Q: A lone phenylalanine sits near the N terminus of the target, a bacterial DUF721 domain-containing protein. What else does the 94-residue minibinder meet there?

Target sequence: MSFQTLKKTLLTSSLITKHGLRKQIEAAVVVEEAQKTLAKVCDDAVAERVRAHSVRAGILVYVTASSPAASEVRARAGEIVRHLAKVLGTTVVKTIIVRIS

Starting binder: HNNITREELAEILKENALEFLTQIFNLLPKLREEIKKLKAEGSEEAEAEIAEIREYIKKVRMDYVIVDHYADKDNPKVAAKIEEVEAAFEALKQ

The two are predicted to dock like this:
Amino acid sequence: MSFQTLKKTLLTSSLITKHGLRKQIEAAVVVEEAQKTLAKVCDDAVAERVRAHSVRAGILVYVTASSPAASEVRARAGEIVRHLAKVLGTTVVKTIIVRIS
Amino acid sequence: HNNITREELAEILKENALEFLTQIFNLLPKLREEIKKLKAEGSEEAEAEIAEIREYIKKVRMDYVIVDHYADKDNPKVAAKIEEVEAAFEALKQ
Repeated sequence: MSFQTLKKTLLTSSLITKHGLRKQIEAAVVVEEAQKTLAKVCDDAVAERVRAHSVRAGILVYVTASSPAASEVRARAGEIVRHLAKVLGTTVVKTIIVRIS
Repeated sequence: HNNITREELAEILKENALEFLTQIFNLLPKLREEIKKLKAEGSEEAEAEIAEIREYIKKVRMDYVIVDHYADKDNPKVAAKIEEVEAAFEALKQ
């Protein structure tokens, strides 16, 4: 069976693309995986104080009111990016920005 | 009218997770076999198609991550299929 024929067999891709929601769902899933990654890479205390807010054009934004938590996330940004690339199978997140609110 | 909300799509993915995971599981070995055939050819055209297949596998991985995110992990058939799909992705790295 050729590759071009195999591309037609995946109904999940058709469903997501057909309804025009692909980018929205991808972004939501990446943000939720980014939140889970805080607990794994940093710890639960950081995950409790820091929120994954958004992803756009490879930039993942975390938001926190805690300057020590922001410093922790910035210090581990490379680990967070690598963990997300492993989970997602591709480098969707290239850069992490932490905003203090 | 064929517009659904993100929440409605998420529910469809959850309710049909086992079916979608099974489709992904069945697809991955076939993509691996196609890469193997193309490597045996060794032409520039075969190498270009291998690169196209590898880009498609990244898209399939993202679809899988989306389904996995909404899948009911308390359902043991779903949990087992997830493990099978992960193993199938791992086998593609060889």

A: Beyond that residue, Phe3, the target offers a leucine-rich stretch, a hydrophobic patch around Leu15, Ile16, Leu21 and Ile25, and the charged Arg22. The binder faces them with its first two helices. All structures and binding outcomes here are computed predictions, not measurements. Each step alters the parent sequence, meaning the best binder so far.

Q: Is binding worse or better with Leu9→Lys?

A: Far worse, by prediction, so the parent sequence stays. Binder Leu9, in helix 1, nestles against target Leu15, Ile16, Leu21 and Ile25. With lysine no reliable pose emerges, probably because burying a charge among those side chains is costly.

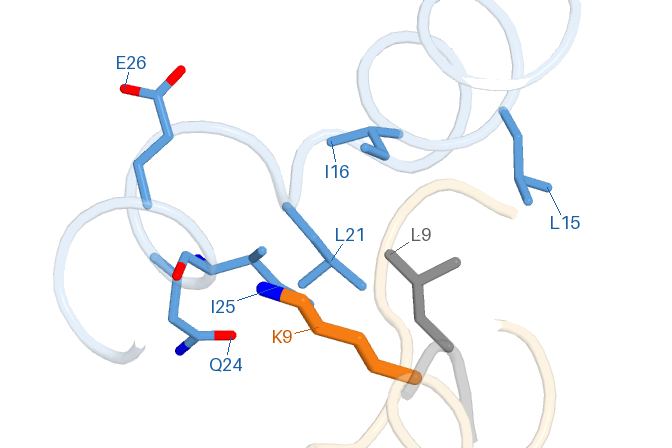
Leu9→Lys laid onto the parent's pose, old side chain gray and new orange, with target residues including Leu15, Ile16, Leu21 and Ile25 in blue. Only one of the repeated predictions is pictured each time, with dashes for its possible hydrogen bonds; the text goes by what most predictions agree on, which may be fewer bonds.

Q: Does Arg6→Leu compromise binding?

A: No, it's a predicted improvement, and it is kept. In binder helix 1, arginine lies against target Ile25 and Ala28, while leucine meets Gln24 and Ile25. A compact nonpolar side chain plausibly suits this edge of the patch better.

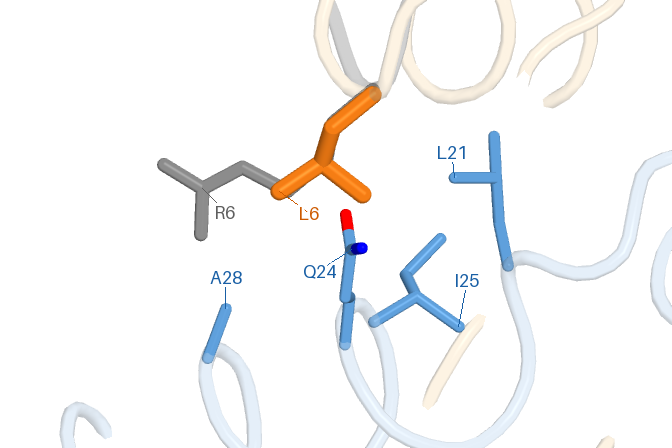
Arg6→Leu beside target Leu21, Gln24, Ile25 and Ala28.

Q: Would Leu31→His + Lys58→His make a stronger or weaker candidate?

A: Weaker, the predictions suggest, so neither is kept. Binder position 31 still touches target Phe3 and Leu6, and 58 still touches Thr90, but binder Tyr56 loses its hydrogen bond to the target Lys7 backbone. Polar histidine may suit Phe3 poorly, though the two changes cannot be separated.

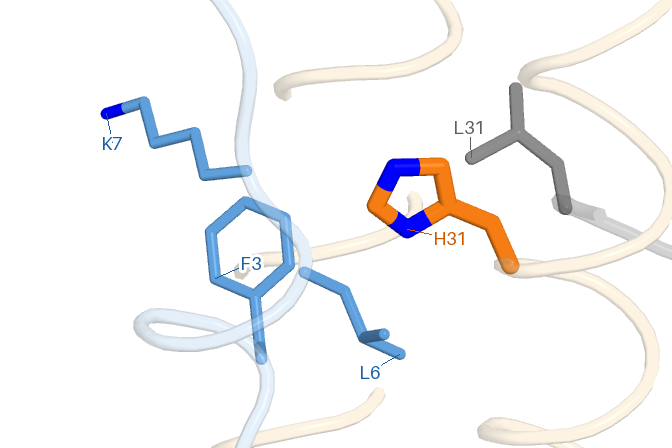
Leu31→His beside target Phe3, Leu6 and Lys7.

Q: What would you anticipate from Glu19→Asp?

A: Essentially the same predicted binding, and the parent sequence stands. Binder Glu19 only grazes target Leu11, and the shorter aspartate makes no lasting contact, so there seems little to lose.

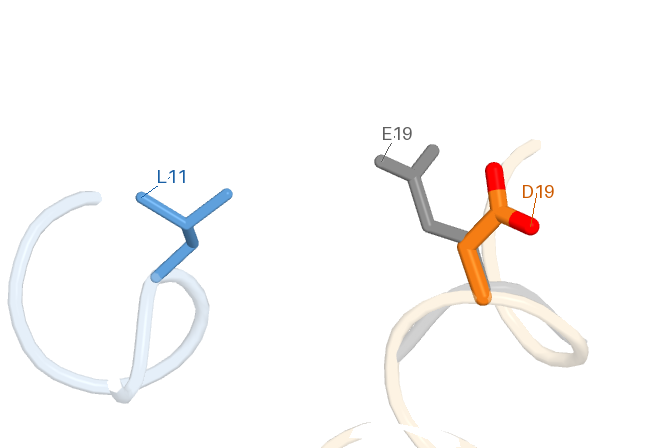
Glu19→Asp near target Leu11.

Q: Does Ile66→Trp + Tyr70→Val strengthen binding?

A: No, predicted binding gets far weaker, and both are dropped. In binder helix 2, Ile66 fits against target Ile16, Ile25 and Val29, and Tyr70 against Ile25. The variant cannot be placed with confidence. Tryptophan may crowd the patch, valine may fall short of it, or both.

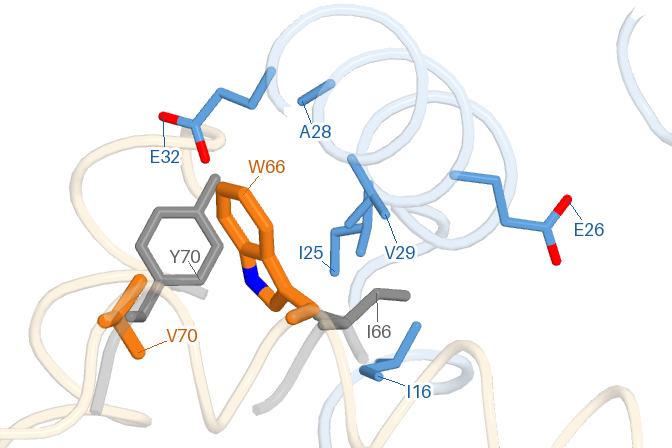
Ile66→Trp + Tyr70→Val near target Ile16, Ile25 and Val29.

Q: Is binding worse or better with Glu34→Ile + Ile66→Glu?

A: Far worse as computed, so the parent sequence stays. No dependable pose remains. Binder Glu34 only brushes target Met1, so the likelier cause is a charge replacing binder Ile66 against nonpolar target Ile16, Ile25 and Val29.

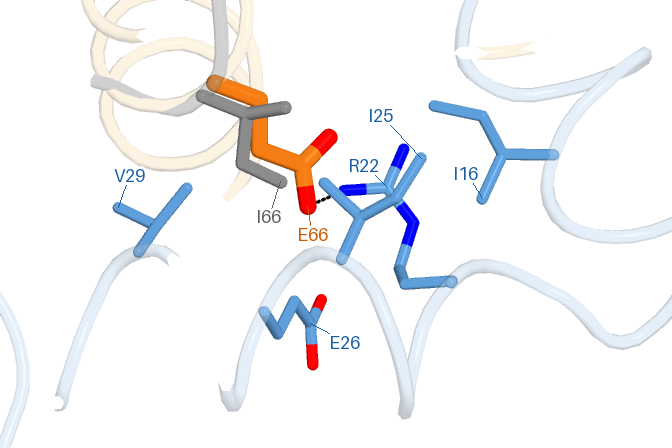
Ile66→Glu near target Ile16, Arg22, Ile25 and Val29.

Q: Does Thr5→Ser + Leu9→Ile + Lys58→His compromise binding?

A: Yes, severely in the prediction, and none is kept. Binder position 9 retains target Leu21 and Ile25 but loses Leu15. Position 5 skims target Leu21 either way, and 58 trades target Thr90 for a hydrogen bond to the Gly89 backbone. Binder Ile66 and Tyr70 also lose packing. Isoleucine's earlier branching may fit the patch badly, but it is not isolated here.

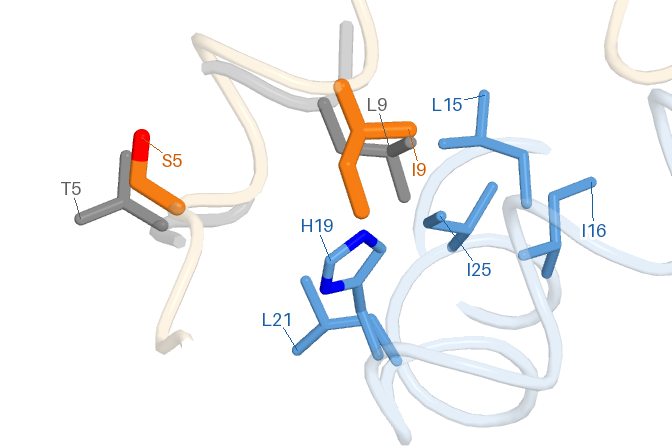
Leu9→Ile + Thr5→Ser near target Leu15, Leu21 and Ile25.

Q: Would Ile4→Ser + Leu13→Ser + Phe20→Tyr be a stronger or weaker candidate?

A: Much weaker, as modelled, so it is set aside. In the parent sequence, Ile4 rests on target His19, Phe20 on Thr12 and Leu15, and Leu13 lightly touches the patch. The variant has no trustworthy pose, perhaps because every change adds polarity along this face.

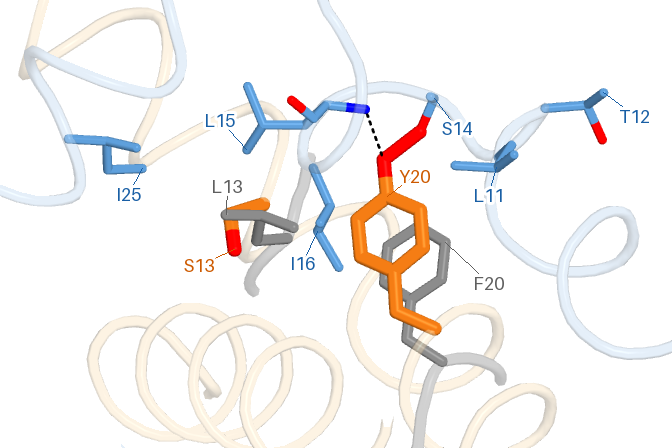
Phe20→Tyr + Leu13→Ser near target Thr12, Leu15 and Ile25.

Q: What would you expect from Phe20→Gly + Leu27→Gln + Ile53→Leu?

A: A predicted improvement, and all three carry forward. Binder position 27 goes from packing against target Leu6 to hydrogen bonding with its backbone, while 53 stays on target Phe3. Glycine gives up the ring's packing on target Thr12 and Leu15, and binder Leu13 and Asn16 now meet Leu15 as Leu9 leaves it. Removing the ring may let helix 1 resettle, but no single change can claim the gain.

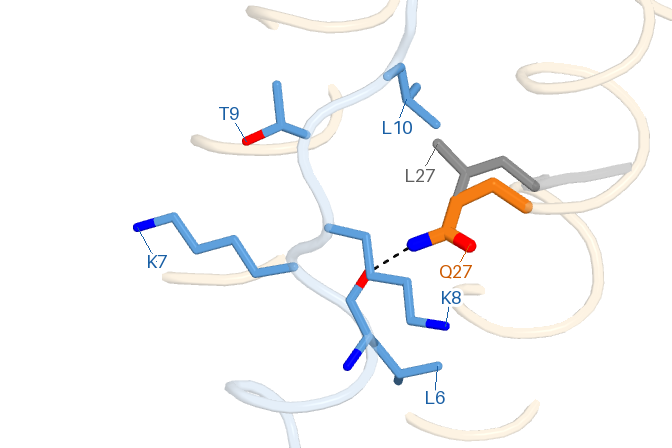
Leu27→Gln beside target Leu6 through Leu10.

Q: Does Gln23→Ser strengthen binding?

A: No, computed binding weakens, so glutamine stays. From helix 1, binder Gln23 hydrogen bonds to the target Leu11 backbone. Serine, apparently too short to do that, merely grazes target Thr9, Leu10 and Leu11.

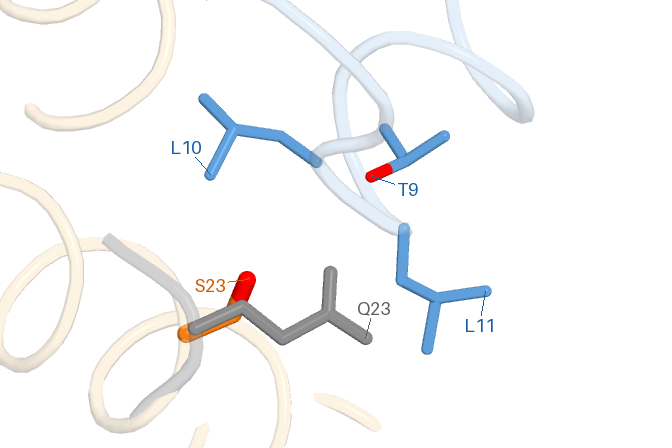
Gln23→Ser beside target Thr9, Leu10 and Leu11.

Q: Is binding worse or better with Ile12→Glu + Val78→Ile?

A: Neither; the prediction is about level, and the parent sequence stands. Binder position 12 keeps its contact with target Leu15 and adds a salt bridge to Lys18 and a hydrogen bond to His19. Those may only repay the cost of taking water from the glutamate. Binder position 78, in helix 3, has no stable target contact either way.

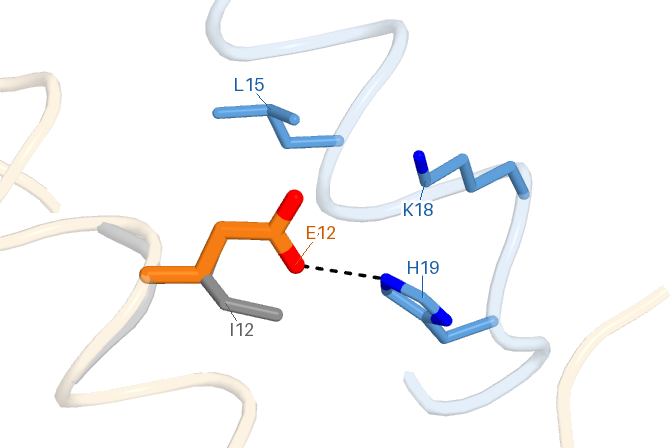
Ile12→Glu beside target Leu15, Lys18 and His19.

Q: Does Leu13→Ile + Lys36→Gln + Asp63→Glu compromise binding?

A: Yes, it is predicted to, and the changes are dropped. Binder position 13 shifts from target Leu15 and Ile16 to Thr12, while 36 stays off the interface. Position 63 keeps its salt bridge to target Arg22 and gains hydrogen bonds to Thr12 and Ser13, but leaves Ile16. The lost hydrophobic packing may outweigh the new bonds.

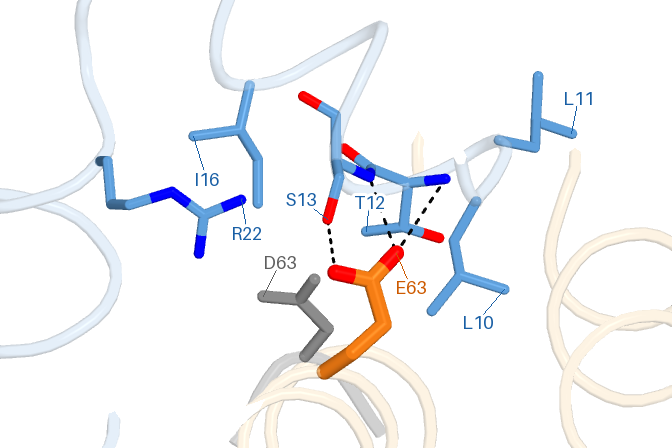
Asp63→Glu near target Thr12, Ser13, Ile16 and Arg22.

Q: Would Glu34→Arg + Leu53→Ile be a stronger or weaker candidate?

A: Stronger, by prediction, and both join the parent sequence. Binder Glu34 touches target Leu6; arginine also reaches Met1 and Ser2, hydrogen bonding to the Met1 backbone. The restored binder Ile53 stays on target Phe3, which regains binder Leu31 and forms a backbone hydrogen bond with binder Glu49. Together the changes seem to enclose the target's N terminus better.

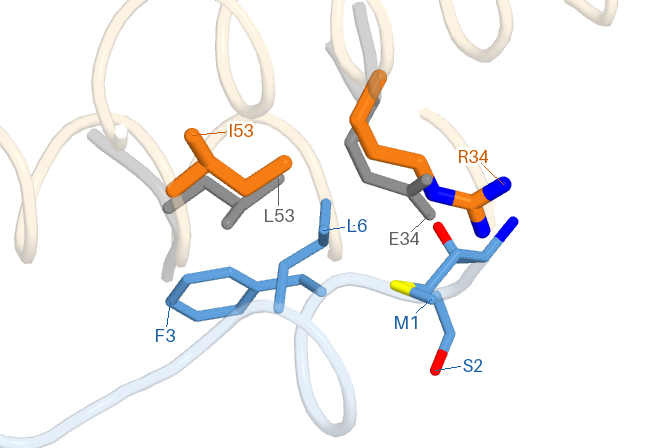
Glu34→Arg + Leu53→Ile beside target Met1, Ser2, Phe3 and Leu6.

Q: What would you anticipate from Glu19→Tyr + Gln27→Glu + Ile66→Phe?

A: A steep predicted decline, so none is kept. In the parent sequence, Glu19 touches target Leu11, Gln27 bonds to the Leu6 backbone, and Ile66 sits in the patch. The variant has no credible pose. Glutamate lacks glutamine's hydrogen bond donor and phenylalanine may be too bulky, but the cause is unresolved.

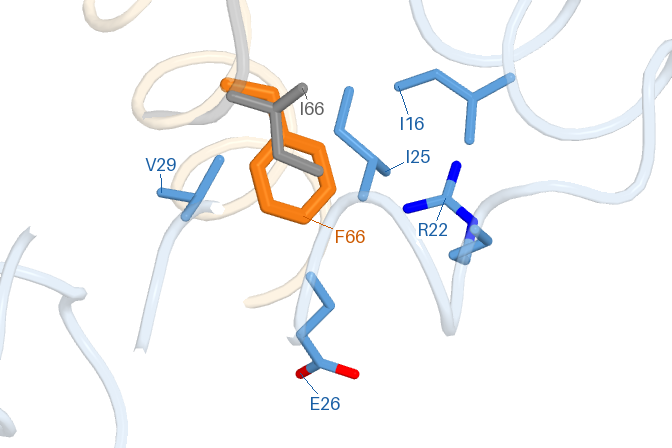
Ile66→Phe near target Ile16, Ile25, Glu26 and Val29.

Q: Does Asp63→Glu alone strengthen binding?

A: No, modelled binding gets far weaker, and aspartate stays. Both acids pair with target Arg22, but glutamate again leaves Ile16, touching Leu10 and bonding to the Ser13 backbone. Binder Ile66 loses target Glu26, and binder Tyr70 loses target Val29. The extra length may unseat helix 2, though the contacts hardly explain so large a drop.

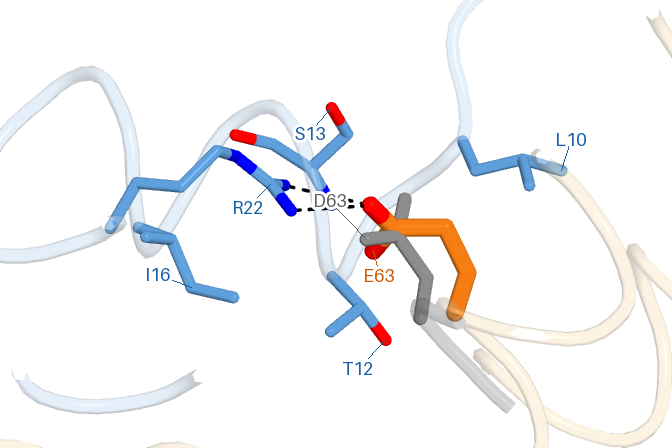
Asp63→Glu near target Leu10, Ser13, Ile16 and Arg22.

Q: Is binding worse or better with Ile24→His + Lys30→Phe + Ile53→Phe?

A: Far worse in the prediction, so the parent sequence stays. Binder position 24 still only brushes target Leu10, 30 loses target Leu6, and 53 remains on target Phe3. Binder Ile12, Leu13 and Asn16 all come off target Leu15, suggesting that the new rings displace helix 1.

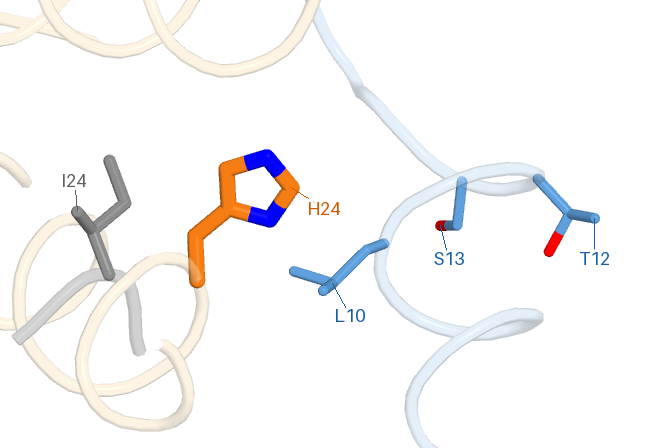
Ile24→His near target Leu10, Thr12 and Ser13.

Q: Which design comes out best?

A: The one carrying Arg6→Leu + Phe20→Gly + Leu27→Gln + Glu34→Arg. It is predicted to bind far better than the start, with a confidently modelled interface.

Final binder: HNNITLEELAEILKENALEGLTQIFNQLPKLRERIKKLKAEGSEEAEAEIAEIREYIKKVRMDYVIVDHYADKDNPKVAAKIEEVEAAFEALKQ

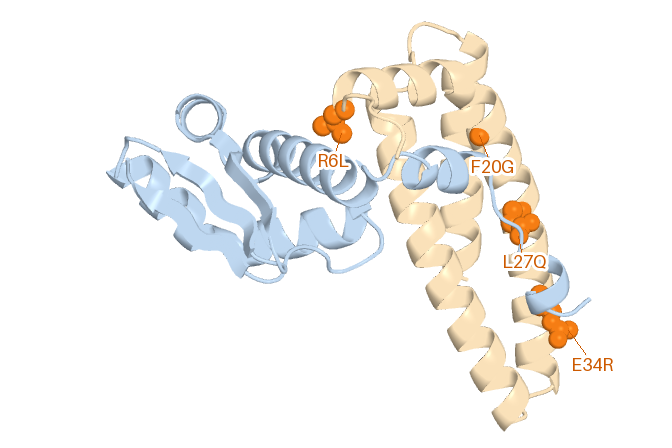
The final complex, target pale blue and binder pale orange, with side chains that differ from the start as orange spheres.

Q: What does this target want from a binder?

A: The predictions favor aliphatic side chains on the patch around target Ile16 and Ile25: leucine at binder positions 6, 9 and 13, and isoleucine at 66. Beside target Arg22, they prefer the short acid, aspartate, at binder position 63.

Along the target's N-terminal stretch, they favor polar side chains long enough to reach its backbone, as binder Gln23, Gln27 and Arg34 do, with binder Leu31 and Ile53 against target Phe3. Of these preferences, only those at binder positions 6, 9, 23 and 63 rest on single changes.

They argue against a charge at binder position 9, shortening 23 or lengthening 63, and, from combined changes, against a charge or large ring at 66. Extra hydrogen bonds and salt bridges do not ensure better predicted binding, especially when hydrophobic packing is lost along the way.